A lone phenylalanine, set on a strand between loops and a helix, was the only aromatic residue at the heart of the site studied here. It belonged to the small subunit of 3-phenylpropionate/cinnamic acid dioxygenase from an unclassified Arthrobacter. Structures and outcomes alike were computed rather than measured, so every statement about binding is a prediction.

Target sequence: MTDIQAIATPTGSVPAELVDFVVHEARLADENRYAEWESLWADDGIYWIPTGDHKDPQTQVSFVFDNRHRIGSRIAQLLSGRRHSQTPPSKMRRQLTNFEVLSDEGGEVELAANFSLFEHRYTTTVWAGRYLYRLRHTADGLSLVKKTVLLINNESAIKTIAFIL

Starting binder sequence: SLAEVRKRMDDYIAIAEKEYGKSPLFQRLLKDALKKAANAGEKQLELILSSFKNSIWPDFGFNADQ

This is the structural model for those sequences.
Amino acid sequence: MTDIQAIATPTGSVPAELVDFVVHEARLADENRYAEWESLWADDGIYWIPTGDHKDPQTQVSFVFDNRHRIGSRIAQLLSGRRHSQTPPSKMRRQLTNFEVLSDEGGEVELAANFSLFEHRYTTTVWAGRYLYRLRHTADGLSLVKKTVLLINNESAIKTIAFIL
Amino acid sequence: SLAEVRKRMDDYIAIAEKEYGKSPLFQRLLKDALKKAANAGEKQLELILSSFKNSIWPDFGFNADQ
């Protein structure tokens, strides 16, 4: 694929409904609204935080690689509040910028955005990188099919994540 | 050093396996981690340990570092 125009869509031309969806997803994650965050997901949802060049989650290390069932387990754990890694809970605010539509076909859209997240738990940590979303149009609105979190530090170990990146 | 990372990984696995070793899901996740750890250098082994801790967290919840 060599079509730069197909990859780099200016933010002003990205449909507002796509931006509204992912900004909403980000707010739910920031505010620890885990049940609502889970409700965004399609039945075939994949939540992926790869290491390195993110080529193949089956053969390469990932920090997180959840199918829909594992997304549910993660949310149940987050709602439990029972782990030391969850106490105190992280306080978070993230910003999304540089939205790009990467593809729009077959009723599914791939949307990218840069993110910066200020996460405070004992100390303040800055997380940054790029989100890749796959969104599906349904009769009831948009559904989240895939969220990939490309951390700028994904070639180094990270702490156990007791929040949604 | 590689030896230090290997010891941390072994210690964490020993604790986790004592608690969850009879779970088929845990054993599959452990087997995948150990396969990736074969011949891994120090940096890669740190990533594998970080990945393993994060991958078992949703179902098993225990983190020996916590």

The 66-residue minibinder met the target mainly through its third helix and the loop after it. That helix ran past the target's Phe63 and the loop around Thr160, then reached the target helix bearing Arg70 and Gln77. Each variant introduced one mutation into the working design, the best so far, and was compared with it.

## Pro58Val

Pro58, in the binder's third helix, rested against the target's Ser73 and Arg74. Provided valine took its place, the predicted hold on the target tightened greatly, and the mutation was carried forward. Val58 kept both contacts, reached Arg70 and formed a backbone hydrogen bond to Gln77. The binder's Asn63 and Asp65 also engaged the target's Thr160, although Asn54 and Trp57 lost hydrogen bonds to Lys159 and Ser85, respectively. Proline lacks an amide hydrogen and restricts the backbone, so removing it probably let the helix settle.

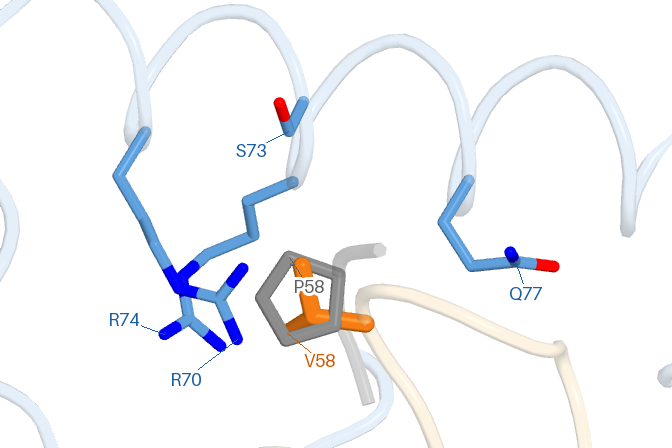
Pro58Val beside the target's Arg70, Ser73, Arg74 and Gln77, with the old side chain gray, the new one orange and target residues blue. Throughout, dashed lines are the polar contacts of just the one model drawn; some don't hold up in repeat predictions, and the text doesn't count them.

## Ser51Ile

The binder's Ser51, on the same helix, was hydrogen-bonded to the backbone of the target's Ser62. The model suggested that Ser51Ile left affinity far lower than before. Isoleucine lay against the target's Val61, Ser62 and Phe63 but could not make the bond, and the binder's Ser55 and Trp57 lost backbone bonds to Arg70 and Gln77. The added nonpolar contact seemed a poor exchange for the hydroxyl.

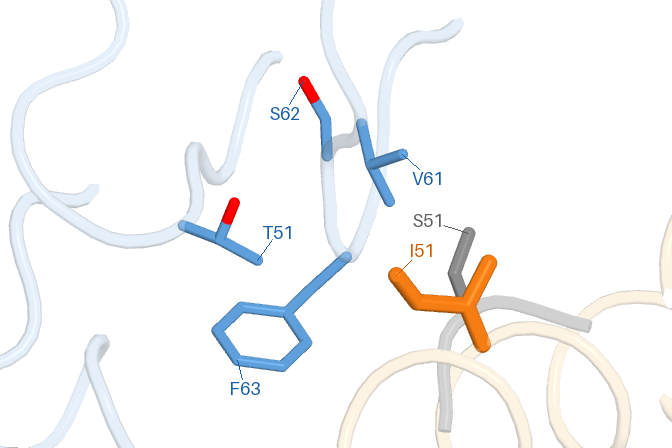
Ser51Ile with the target's Thr51, Val61, Ser62 and Phe63.

## Gly61Asp

Gly61, in the binder's loop after the third helix, only grazed the target's Gln77. One would expect the Gly61Asp variant to bind much more weakly than the working design. Aspartate formed a salt bridge with the target's Arg82, but the backbone bonds from Ser55 to Arg70 and Trp57 to Gln77 disappeared, as did the contact of the binder's Asn63 with Thr160. The loop may have needed a conformation that only glycine adopts easily.

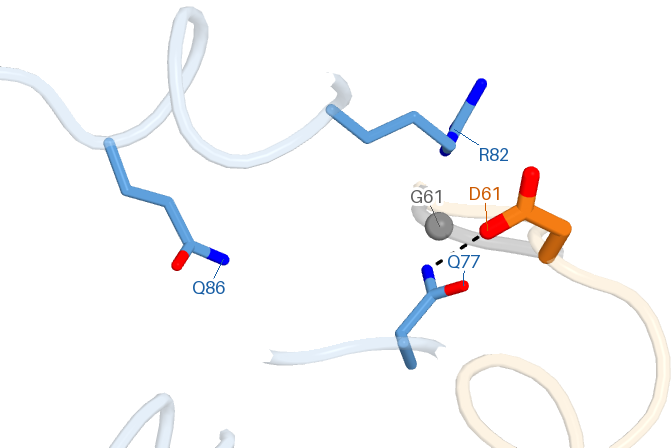
Gly61Asp with the target's Gln77, Arg82 and Gln86.

## Trp57Phe

The binder's Trp57 sat among the target's Gln77, Leu78, Gln86, Thr160 and Ala162, with a backbone hydrogen bond to Gln77. With phenylalanine there, the modelled hold tightened, and Trp57Phe joined the working design. The smaller ring gave up Gln86 and the hydrogen bond but kept the other contacts. Further along the helix, Glu46 and Leu47 met the target's Ala157 and Glu155, while Ser50 left Ala157. Phenylalanine perhaps fitted this partly nonpolar hollow more comfortably.

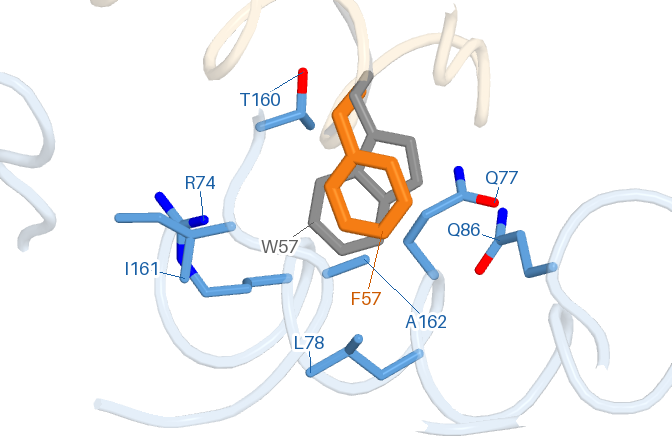
Trp57Phe amid the target's Gln77, Leu78, Gln86, Thr160 and Ala162.

## Ile48Leu

Ile48, in the binder's third helix, made only marginal contact with the target's Val61. The model suggested that Ile48Leu lowered affinity. Leucine was just as peripheral, and the binder's Gly61 gained a backbone hydrogen bond to Gln77, so the contacts did not explain the decline.

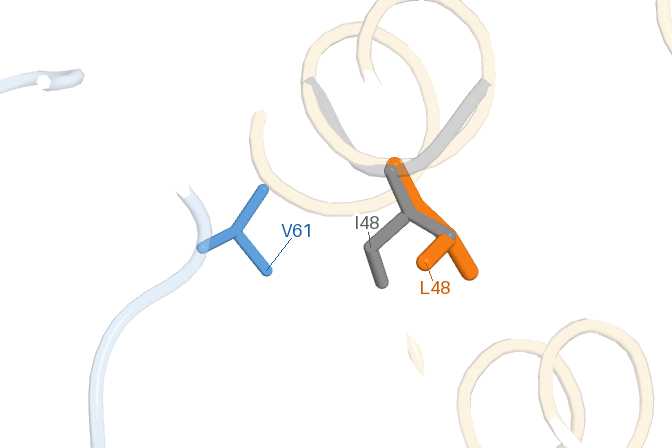
Ile48Leu near the target's Val61.

## Ser51Lys

Lysine was tried in place of the binder's Ser51, the partner of the target's Ser62 backbone. This variant would be expected to bind far more weakly than the working design. Lys51 leaned on the target's Val61 and found no polar partner. Its amine, at the end of a long chain, presumably could not stand in for a hydroxyl held close to the helix.

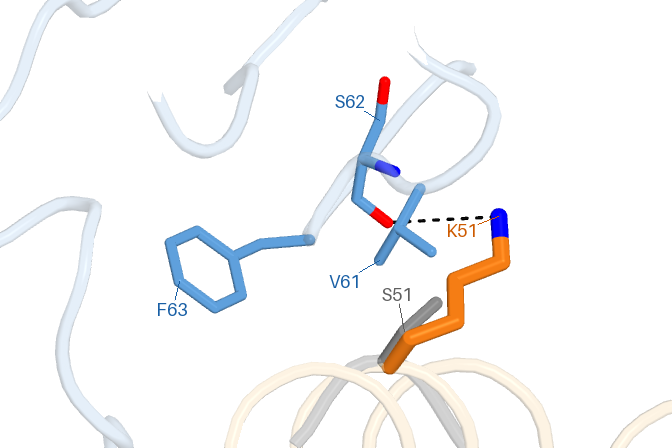
Ser51Lys with the target's Val61, Ser62 and Phe63.

## Val58Ala

The binder's Val58 touched the target's Arg70, Ser73 and Arg74 and made a backbone hydrogen bond to Gln77. With alanine in its place, the predicted hold stayed about the same, and valine was retained. Ala58 still met both arginines, its backbone now bonded to Ser73, and the neighbouring Phe57 lost contact with Gln77. The earlier gain at this position therefore probably owed more to removing proline than to valine's branched side chain.

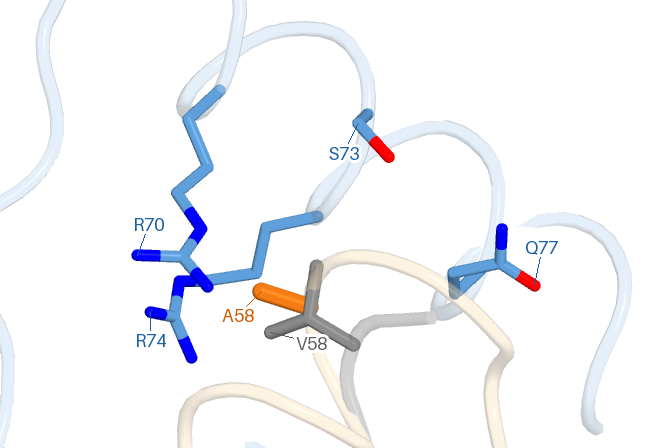
Val58Ala with the target's Arg70, Ser73, Arg74 and Gln77.

## Leu47Tyr

Leu47, in the binder's third helix, nestled against the target's Thr51, Phe63, Glu155 and Ser156. The model suggested that Leu47Tyr left affinity roughly where it was, so leucine stayed. Tyrosine kept all these partners except Ser156. The binder also gained a salt bridge from Lys43 to Glu155 and a backbone hydrogen bond from Gly61 to Ser85. An aromatic ring could apparently cover this patch about as well as leucine did.

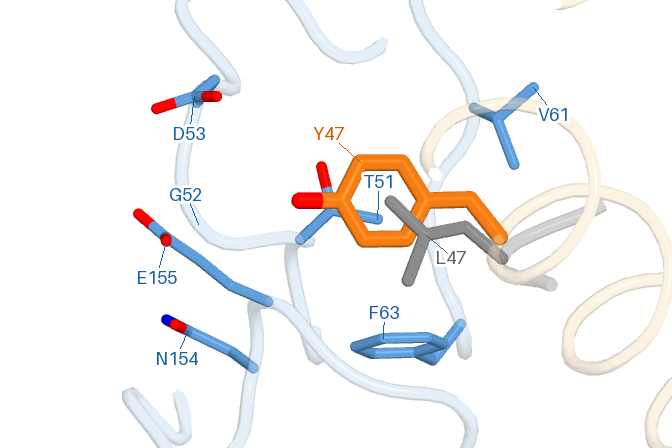
Leu47Tyr with target residues including Thr51, Phe63 and Glu155.

## Ser51Tyr

Tyrosine replaced the binder's Ser51, whose hydroxyl engaged the target's Ser62 backbone. One would expect this variant to bind more weakly than the working design. Tyr51 and the binder's Lys36 both rested on the target's Val61, while the Ser62 bond was lost and Phe57 drew away from Gln77. Tyrosine's hydroxyl probably lay too far out to substitute for serine's.

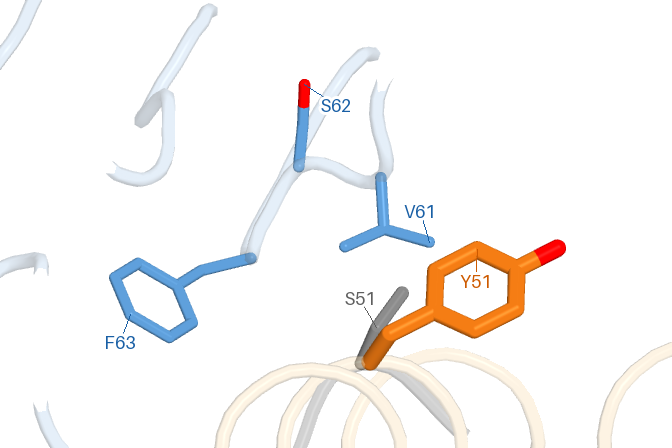
Ser51Tyr with the target's Val61, Ser62 and Phe63.

## Gln66Phe

Gln66, the binder's C-terminal residue, lay against the target's Arg121 and was hydrogen-bonded to it. With phenylalanine there, the computed hold loosened sharply. Phe66 made no consistent contact with the target. A side chain unable to accept that hydrogen bond may have left the tail untethered.

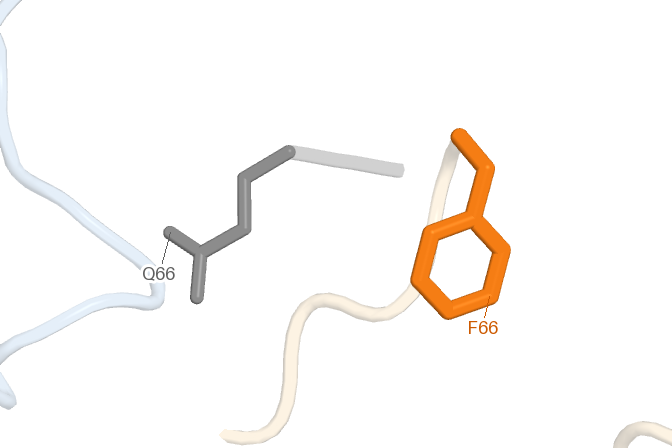
Gln66Phe, with the old binder laid onto the new pose and no target residue close enough to be drawn.

## Ser50Gln

Ser50, in the binder's third helix, touched the target's Phe63 and was hydrogen-bonded to the backbone of Ile158. The model suggested that Ser50Gln left affinity far lower than before. The variant could not be placed reliably on the target, so no new contacts could be read. Glutamine may have been too long for a spot where the helix closely approached the target's backbone.

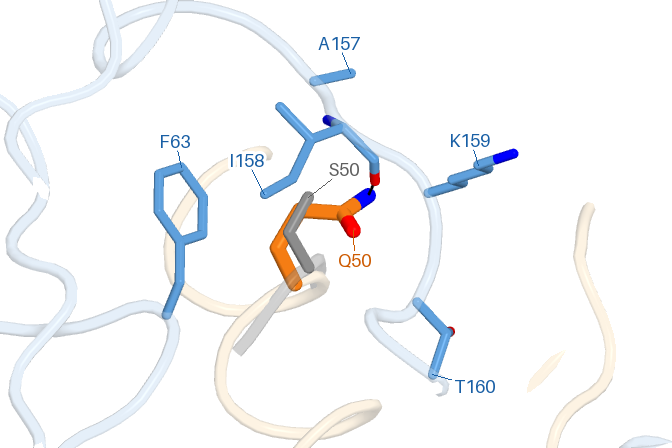
Ser50Gln with the target's Phe63 and its loop from Ala157 to Thr160.

## Gln44His

Gln44, earlier in the same binder helix, just brushed the target's Val61. The Gln44His variant would be expected to bind more weakly than the working design. Histidine made equally slight contact, leaving no explanation at the interface, although it is generally less suited to helices than glutamine.

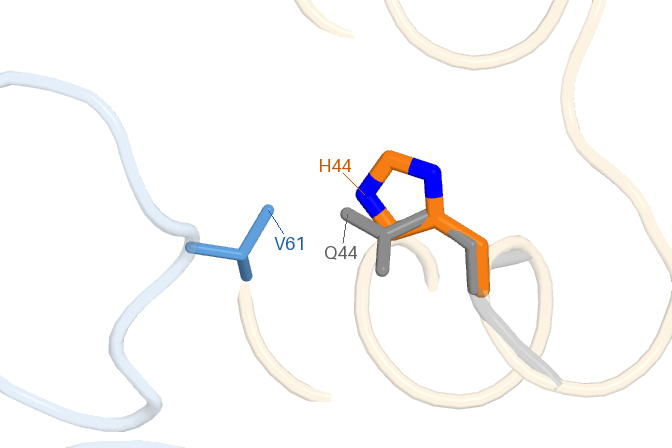
Gln44His near the target's Val61.

## Gly61Asn

In the working design, the binder's Gly61 skimmed the target's Gln77 and Gln86. When asparagine occupied the position, the predicted hold loosened greatly, and no trustworthy binding arrangement emerged. Since this neutral residue fared poorly just as aspartate had, negative charge alone was unlikely to be the difficulty.

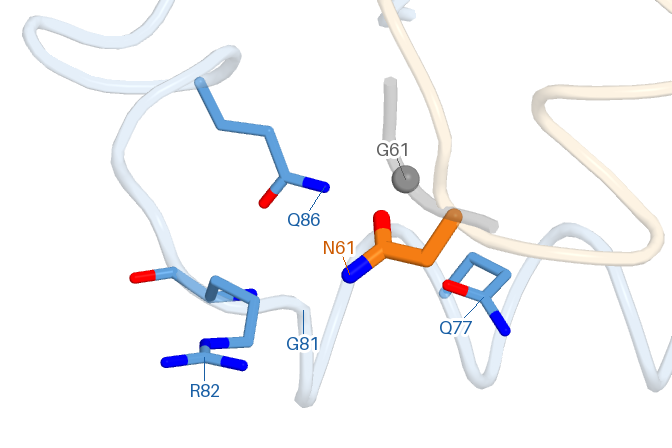
Gly61Asn with the target's Gln77, Gly81, Arg82 and Gln86.

## Gly61Gln

Glutamine offered a longer amide in place of the binder's Gly61, again beside the target's Gln77 and Gln86. The model suggested that it left affinity far lower, and the binder's placement was again uncertain. Extra reach presumably could not help if the loop had little room for a side chain.

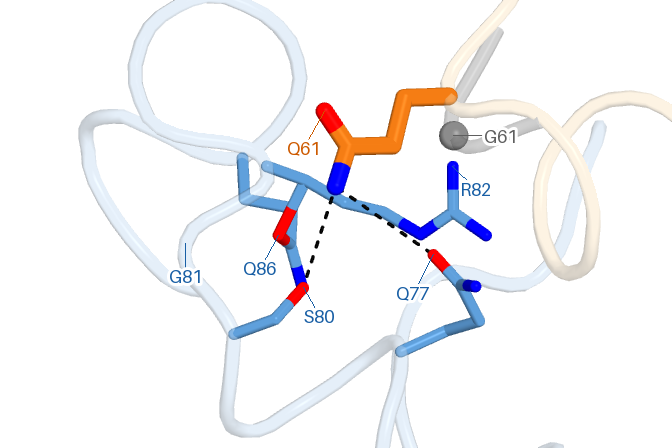
Gly61Gln with the target's Gln77, Ser80, Gly81, Arg82 and Gln86.

## Ser51Met

Methionine, flexible and nonpolar, replaced the binder's Ser51 opposite the target's Ser62 backbone. One would expect this variant to bind much more weakly than the working design. Met51 and the binder's Lys36 contacted the target's Val61, but the hydrogen bond was gone. Every replacement here had lost that bond, making it the likely common cause, although the contacts did not show why bulky tyrosine cost least.

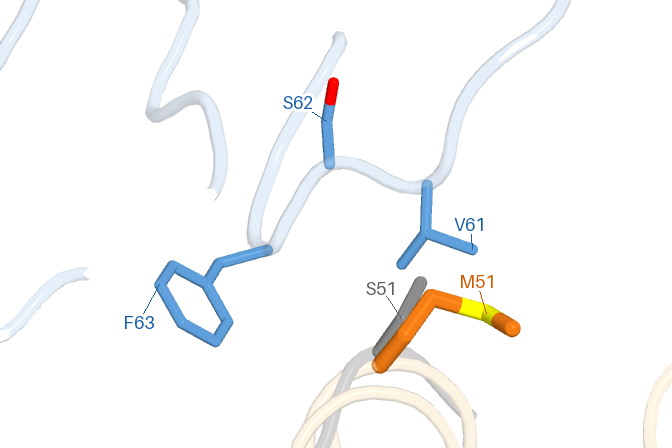
Ser51Met with the target's Val61, Ser62 and Phe63.

## Leu47Arg

Arginine was substituted for the binder's Leu47, which covered the target's Thr51, Phe63, Glu155 and Ser156. With it present, the modelled hold loosened greatly. Arg47 touched only Thr51 and formed no salt bridge with the nearby Glu155. Leucine and tyrosine had both reached Phe63, which suggested that this position needed a broad nonpolar surface more than a complementary charge.

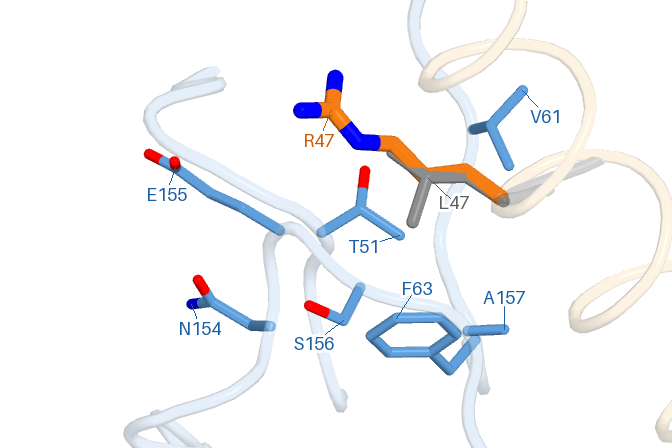
Leu47Arg with target residues including Thr51, Phe63, Glu155 and Ser156.

## Gly61Ser

Serine added only a small side chain to the binder's Gly61, at the fringe of the target's Gln77 and Gln86. The model suggested that Gly61Ser left affinity far lower than before, and it gave no dependable pose. That even serine was so costly supported the inference that the loop relied on glycine's backbone freedom or its lack of bulk.

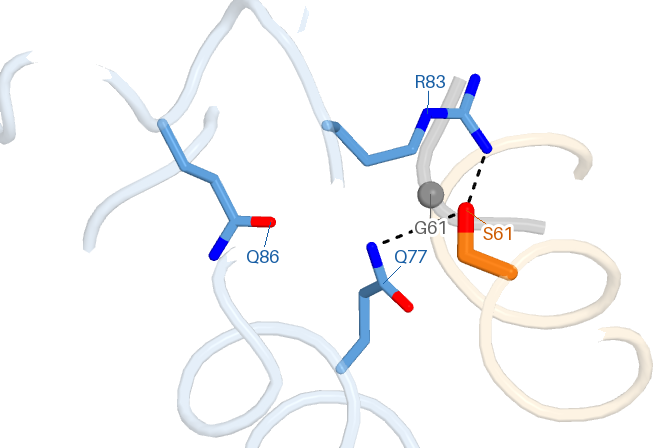
Gly61Ser with the target's Gln77, Arg83 and Gln86.

## Asn54Gln

Asn54, in the binder's third helix, touched the target's Ile161 and was hydrogen-bonded to its backbone. One would expect the Asn54Gln variant to bind more tightly than the working design, and it was adopted. Gln54 bonded to the backbones of both Lys159 and Ile161 while lying against the target's Phe63, Thr160 and Ile161. The binder's Gly61 gained a backbone bond to Ser85, and Asp65 added contact with Thr160. The extra methylene probably let the amide span the target loop more effectively.

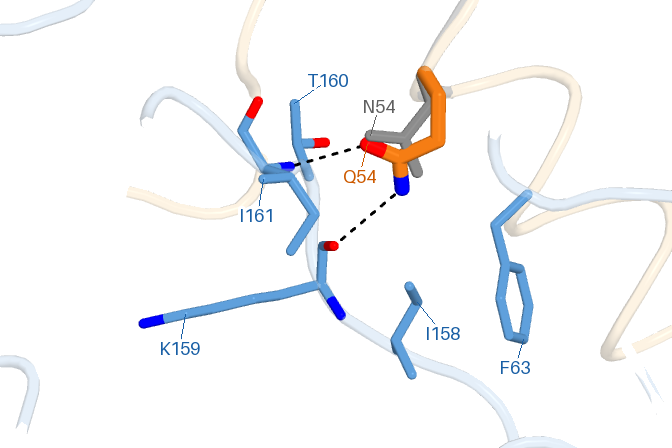
Asn54Gln with the target's Phe63, Ile158, Lys159, Thr160 and Ile161.

## What the target asked of a binder

The best design combined Pro58Val, Trp57Phe and Asn54Gln. It was predicted to bind far better than the starting design, with a confidently modelled interface.

Final binder sequence: SLAEVRKRMDDYIAIAEKEYGKSPLFQRLLKDALKKAANAGEKQLELILSSFKQSIFVDFGFNADQ

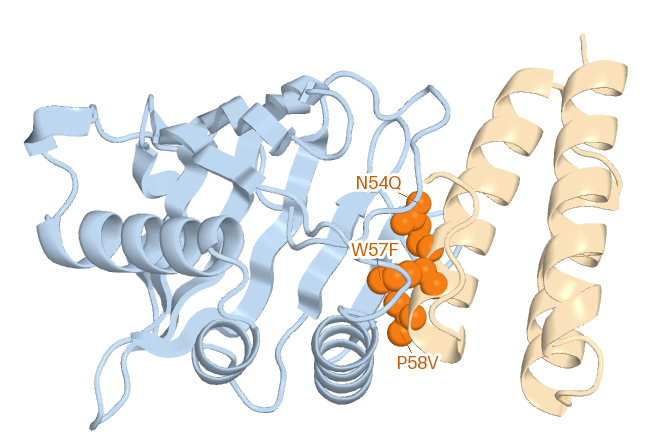
The whole final complex, with the target pale blue, the binder pale orange and the side chains that differ from the start as orange spheres.

The predictions favored a helix whose polar side chains met the target's exposed backbone: serine at binder position 50 for Ile158, serine at 51 for Ser62, and glutamine at 54 for Lys159 and Ile161. On either side, they favored leucine or tyrosine at 47 over the target's Phe63, and phenylalanine rather than tryptophan at 57 against Leu78 and Ala162. Valine or alanine suited position 58, beside the target's Arg70 and Arg74, while the binder's Asp59 kept a salt bridge with Arg70, though it was never varied.

Beyond the helix, the predictions favored glycine at binder position 61, with Asn63 and Asp65 resting on the target's Thr160. Glutamine was preferred to phenylalanine at 66, although its contact with Arg121 was not evident in the final complex. The peripheral Gln44 and Ile48 also did better than their replacements, for unclear reasons.

The binder features that the predictions disfavored were proline at 58, arginine at 47, larger residues in place of the serines at 50 and 51, and every side chain tried at 61. New nonpolar contact or a new salt bridge did not appear to repay the loss of hydrogen bonds involving the backbone.